A nanobody on the helical face of a PIN-family toxin: what each change did

Good morning. Our target is a toxin of the PIN family from Corynebacterium, the toxin half of a toxin-antitoxin system, and the sequence shown may be only one domain of it. Proteins of this family are typically ribonucleases, held in check by a partner antitoxin.

The target sequence: MMYLLDANILMSAADSHYPIEVVPGFWREVLELLDSNQARIHRSVYDELVQYRQKWLYGWVKDNIHHAHILDLDKEQLIKLALVTEWVQHERQPPYRQENLSKFLSGADPQIIAAAMSIEAVIVTYEKGTSNPKSRKVKIPDVASHFGVSCMSPIDMFMKCKRVL

The binder is a nanobody, a single antibody domain that reaches its target through three loops, CDR1, CDR2 and CDR3. Both chains are numbered straight along the sequences shown here, so antibody numbering schemes don't apply.

The starting nanobody: QVQLVESGGGLVQAGGSLRLSCAASGFTSRIRVAWWYRQAPGKEREWVAAILWSNGSTWYADSVKGRFTISRDNAKNTVYLQMNSLKPEDTAVYYCNVTVREPGGGYSDYWGQGTQVTVSA

Here is how it sat in the model. The target offered a mostly helical surface. Down its middle ran a greasy strip, L78, I79, A82 and L83, with L73 and L81 close by. Around that strip were charged residues: K75, which is positive, and E86 and E91, which are negative.

The binder met the strip with V33 and W35 from CDR1 and L52 and W59 from CDR2. V33 touched L78, W35 covered K75 and L78, L52 lay over A82 and T85, and W59 reached L73, L78, L81 and Q111. CDR3 brought a mixture. N97 hydrogen-bonded to the target's K75, and D109 formed a salt bridge with that same lysine. R101 paired with E91, T99 leaned on I79, and Y107 covered I79 and L83.

A word of caution: nothing here was measured. The structures are computed models, and the effect of every sequence change was read from the confidence a structure predictor gave the interface. Whether any of these nanobodies really binds is unknown. Each step was compared with the best design so far, which I'll call the reference.

Step one was N97Y, in CDR3. The variant was scored against the reference, and its predicted binding was judged much worse, so the reference stayed as it was. N97 had been hydrogen-bonding to the target's K75. The tyrosine that replaced it had no settled position in the model. My inference is that a large aromatic ring was a poor substitute for a small polar group facing a lysine.

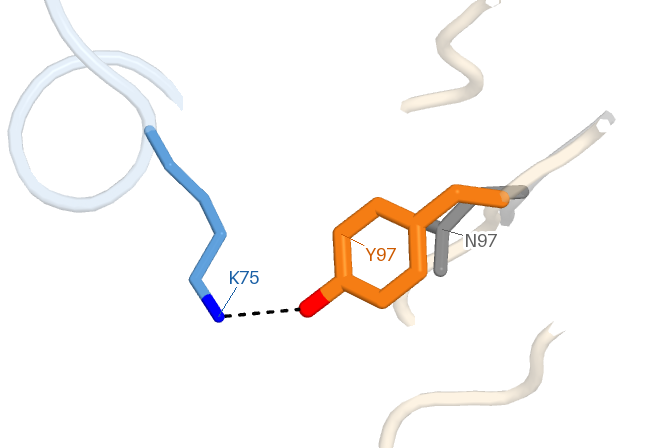
N97Y, with the old side chain in gray, the new one in orange and the target's K75 in blue. These views use one predicted model apiece and draw its polar contacts as dashes; the text goes by what most predictions agree on, which may be fewer bonds.

Step two was V33S, in CDR1. What V33S produced, where the target was concerned, was far weaker predicted binding, and the edit was dropped. V33 had rested against the target's L78, one greasy side chain against another. The serine could not be placed with confidence. Serine is smaller and polar, so it probably had little to offer a leucine.

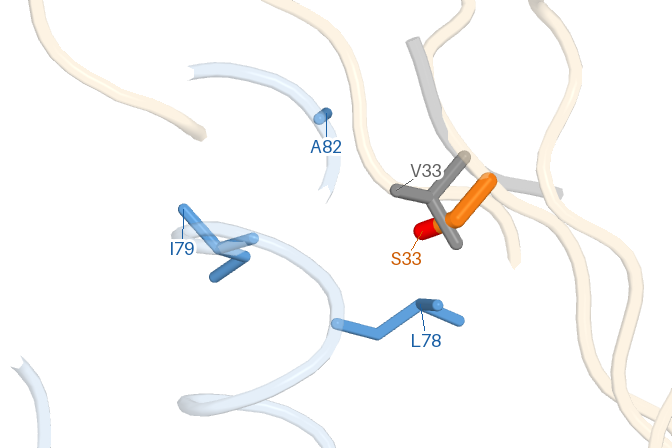
V33S, shown with the target's L78, I79 and A82.

Step three was T99S, in CDR3. Introduce T99S and what you got was no real shift in predicted binding, so the reference was kept. T99 had leaned on the target's I79. Serine, one methyl group shorter, made only slight contact with I79 and K75. Elsewhere, the binder's R101 picked up a salt bridge with the target's E86. That gain may have offset the thinner contact at 99, though the model doesn't prove it.

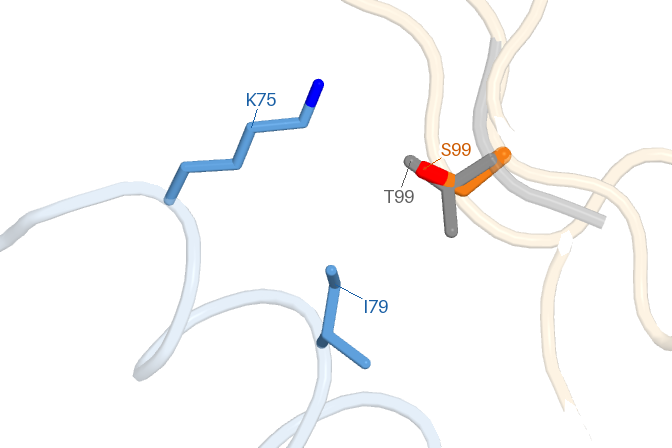
T99S, shown with the target's K75 and I79.

Step four was R101H, also in CDR3. Here R101H kept predicted binding about steady, and the reference did not change. R101 had formed a salt bridge with the target's E91, while the histidine made no lasting contact with the target at all. The likely reading is that this salt bridge, tidy as it looked, carried little of the predicted binding.

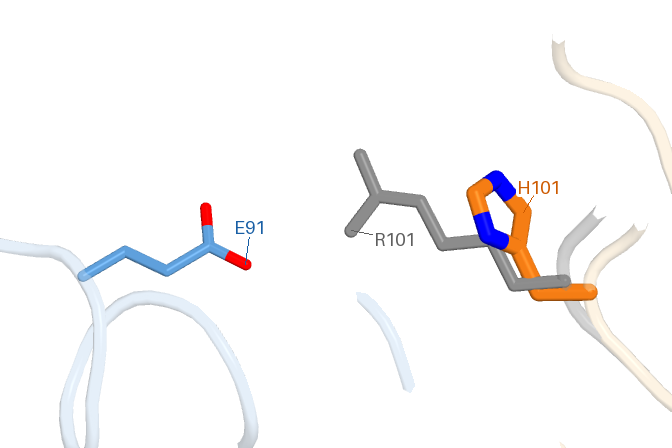
R101H, shown with the target's E91.

Step five was A50F, in CDR2. The variant was scored against the reference, and its binding was predicted to be much worse. It was not carried forward. A50 was a small residue making light contact with the target's L78. Phenylalanine is greasy too, so polarity was not the trouble. Its side chain had no reliable position, and its bulk is the probable reason.

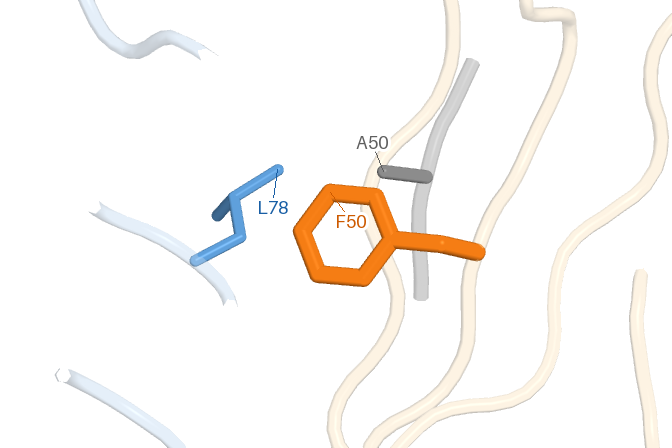
A50F, shown with the target's L78.

Step six was A50G, the same position taken the other way. What A50G produced, where the target was concerned, was again far weaker predicted binding, and the reference held. Glycine has no side chain, so even the light touch of A50 on L78 was gone, and the model was unsure of this residue as well. Losing one methyl group seems a small cause for so large a drop. Glycine also makes a backbone more flexible, which may have contributed, but the contacts alone don't settle it.

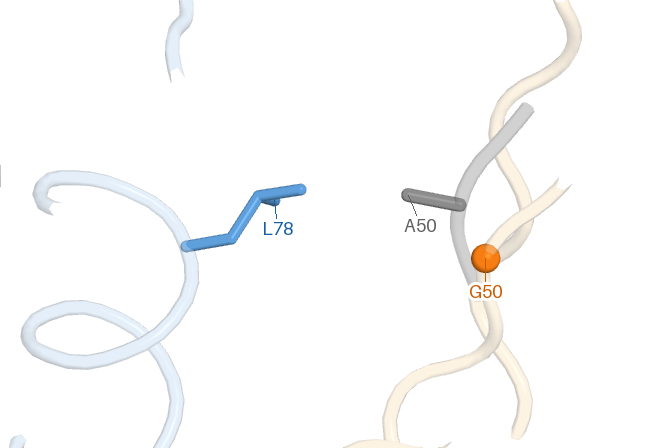
A50G, shown with the target's L78.

Step seven was Y107D, near the end of CDR3. Introduce Y107D and what you got was an improvement in predicted binding, and this variant became the new reference. Now look at the contacts, because they point the other way. Y107 had covered the target's I79 and L83, and the aspartate barely reached I79. A greasy contact was lost, no new one appeared to replace it, and the prediction still improved. The contacts don't explain this result, and I would rather say so than invent a reason.

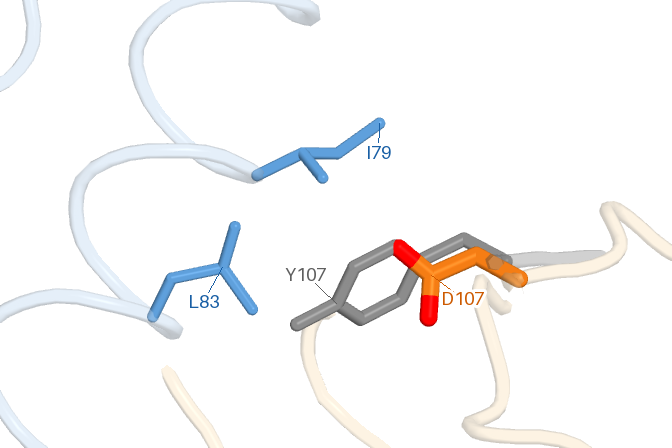
Y107D, shown with the target's I79 and L83.

Step eight was R32G, in CDR1, made on the reference that now carried D107. Here R32G lowered predicted binding, and it was set aside. In this reference, R32 lay along the target's A82 and formed a salt bridge with E86. Glycine kept only a faint touch on A82. With the side chain went both the positive charge and the reach, which plausibly accounts for the loss.

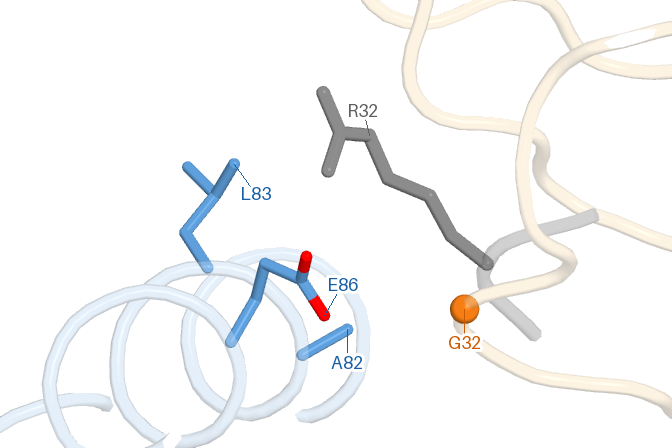
R32G, shown with the target's A82, L83 and E86.

Step nine was T99V, back at the CDR3 position where serine had changed little. The variant was scored against the reference, and its predicted binding was judged better. It was carried forward, so the reference now held V99 and D107. Both the threonine and the valine rested against the target's I79. The difference is that valine has a methyl group where threonine has a hydroxyl, and a fully greasy side chain probably suits an isoleucine better.

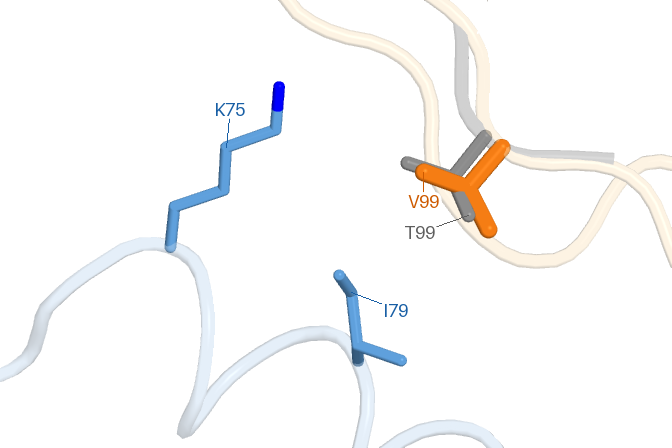
T99V, shown with the target's K75 and I79.

Step ten was W35Q, in CDR1. What W35Q produced, where the target was concerned, was much weaker predicted binding, and the reference stayed put. W35 had been spread over three target residues, K75, L78 and I79. Glutamine, polar and without a ring, found no dependable position there. It's reasonable to infer that the site needed the tryptophan's broad, greasy surface.

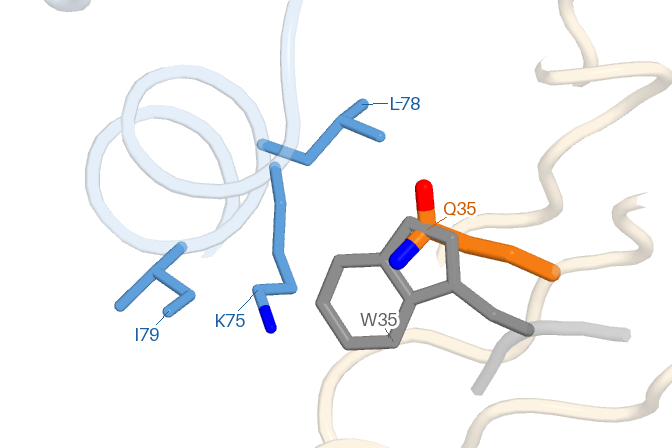
W35Q, shown with the target's K75, L78 and I79.

Step eleven made two edits at once, V33G + R101Q, one in CDR1 and one in CDR3. Introduce V33G + R101Q and what you got was a steep decline in predicted binding, so neither was kept. V33 had been touching the target's L78, and R101 had been paired with E91. Neither replacement was placed with confidence. Because the edits came together, the blame can't be divided for certain. Still, R101H alone had cost almost nothing earlier, and V33S alone had cost a great deal, so suspicion falls mainly on position 33.

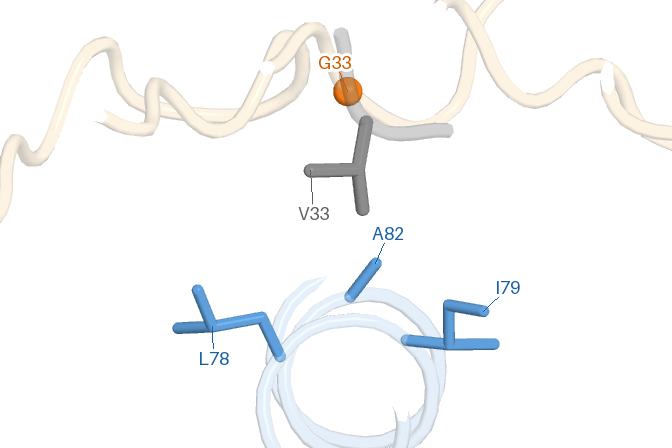
V33G, shown with the target's L78, I79 and A82.

Step twelve was R32K, in CDR1. Here R32K lowered predicted binding sharply, and the reference was unchanged. By now R32 was touching the target's A82, L83 and E86, as well as holding its salt bridge to E86. Lysine carries the same positive charge, yet it had no settled position. So charge alone does not seem to have been enough. Arginine's wider, flatter end group may matter here.

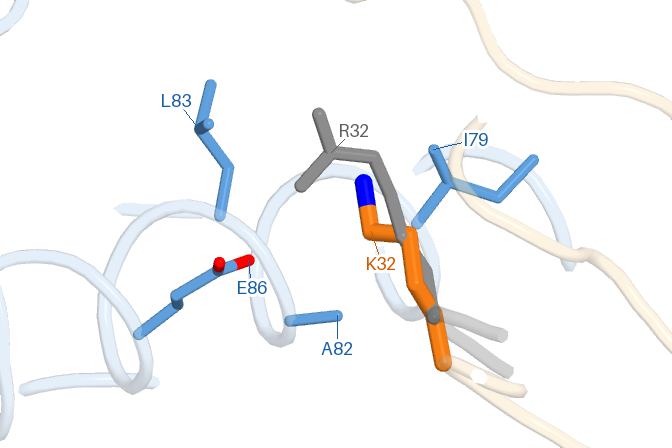
R32K, shown with the target's I79, A82, L83 and E86.

Step thirteen was N97D, in CDR3. The variant was scored against the reference, and its predicted binding was judged about equivalent, so the reference remained. The hydrogen bond from N97 to the target's K75 gave way to a salt bridge from D97 to the same lysine. Asparagine and aspartate are nearly the same size, and either can satisfy a lysine. D109 was already paired with K75, which may be why a second negative charge added nothing.

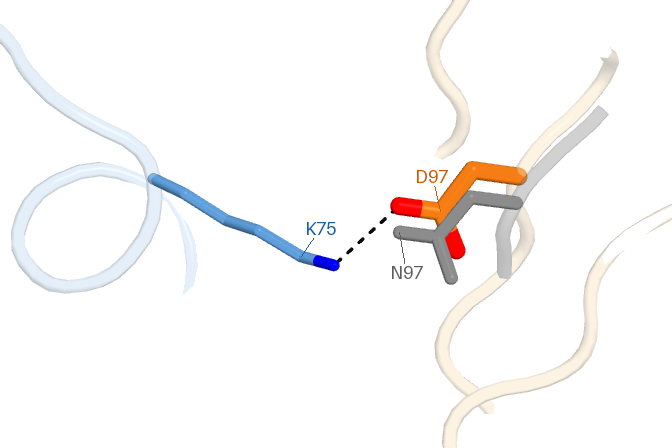
N97D, shown with the target's K75.

Step fourteen was R32G once more, this time on the reference with V99 and D107. What R32G produced, where the target was concerned, was far weaker predicted binding, a larger drop than the first time. It was not adopted. Again the salt bridge to E86 vanished and only a slight contact with A82 survived. The binder's R101 did move against the target's L83, but that evidently did not make up for the loss. R32 had more contacts to lose in this reference, which may be why the fall was steeper.

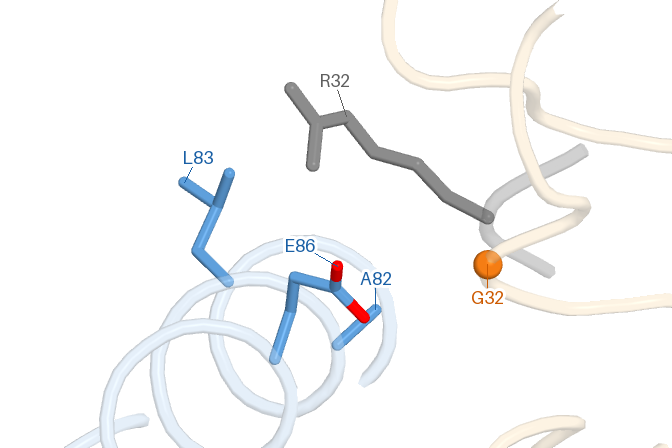
R32G on the later reference, shown with the target's A82, L83 and E86.

Step fifteen was another pair, A50P + V99Y, in CDR2 and CDR3. Introduce A50P + V99Y and what you got was better predicted binding, and the pair became the reference. At position 50, the light touch on the target's L78 became a proper contact, with proline lying against the leucine. At position 99, tyrosine stayed against I79, as valine had. There was a cost, since R32 lost its contact with A82. Proline is compact and greasy, and tyrosine offers a broad aromatic face, so both plausibly suit this strip. Neither was tried alone, so the credit stays shared.

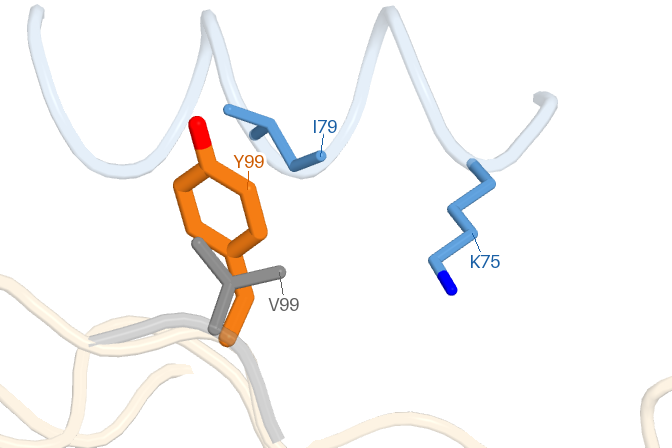
V99Y, shown with the target's K75 and I79.

Step sixteen was S57Y, in CDR2. Here S57Y kept predicted binding about where it was, and the reference stood. S57 had made no lasting contact with the target. The tyrosine did find one, against L105 and S106, away from the main strip. New contacts, then, did not bring a better prediction, perhaps because they lay outside the part of the surface that mattered most.

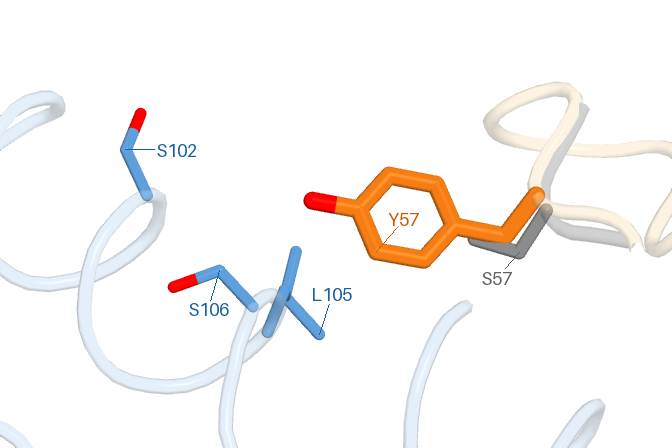
S57Y, shown with the target's S102, L105 and S106.

That closes the series. The best design was the one from step fifteen, which differs from the start by A50P, T99Y and Y107D, and it was predicted to bind far better than the starting nanobody.

The final nanobody: QVQLVESGGGLVQAGGSLRLSCAASGFTSRIRVAWWYRQAPGKEREWVAPILWSNGSTWYADSVKGRFTISRDNAKNTVYLQMNSLKPEDTAVYYCNVYVREPGGGDSDYWGQGTQVTVSA

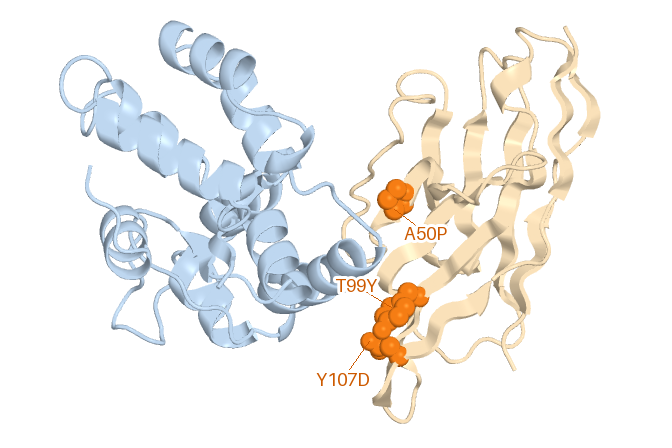
The whole final complex, with the target in pale blue, the binder in pale orange and the side chains that differ from the start as orange spheres.

So what does this target want from a binder? The predictions favor a greasy center with a few well-placed polar partners. In the final model W35, P50, W59 and Y99 covered the strip around L78 and I79, and L52 lay over L81 and A82. Keep the tryptophan at 35, since glutamine there was predicted to be very costly. Keep a valine at 33, and avoid serine; glycine looks poor too, though it was tried only alongside another edit. At 50, favor something compact and greasy, and avoid both phenylalanine and glycine. Proline looks promising, with the caution that it arrived together with a change at 99. At 99, valine was favored over threonine, and tyrosine did well in that same pair.

For the charges, give K75 a small polar or acidic partner at 97, where asparagine and aspartate did equally well and tyrosine did badly. D109 also held K75, but it was never varied, so its importance is untested, as is that of L52 and W59. Keep arginine at 32 to face E86, because neither lysine nor glycine could stand in for it. The arginine at 101 seems open to change. At 107, aspartate was favored over tyrosine for reasons the contacts don't reveal. And be wary of counting contacts: some that were lost cost nothing in these predictions, and some that were gained bought nothing.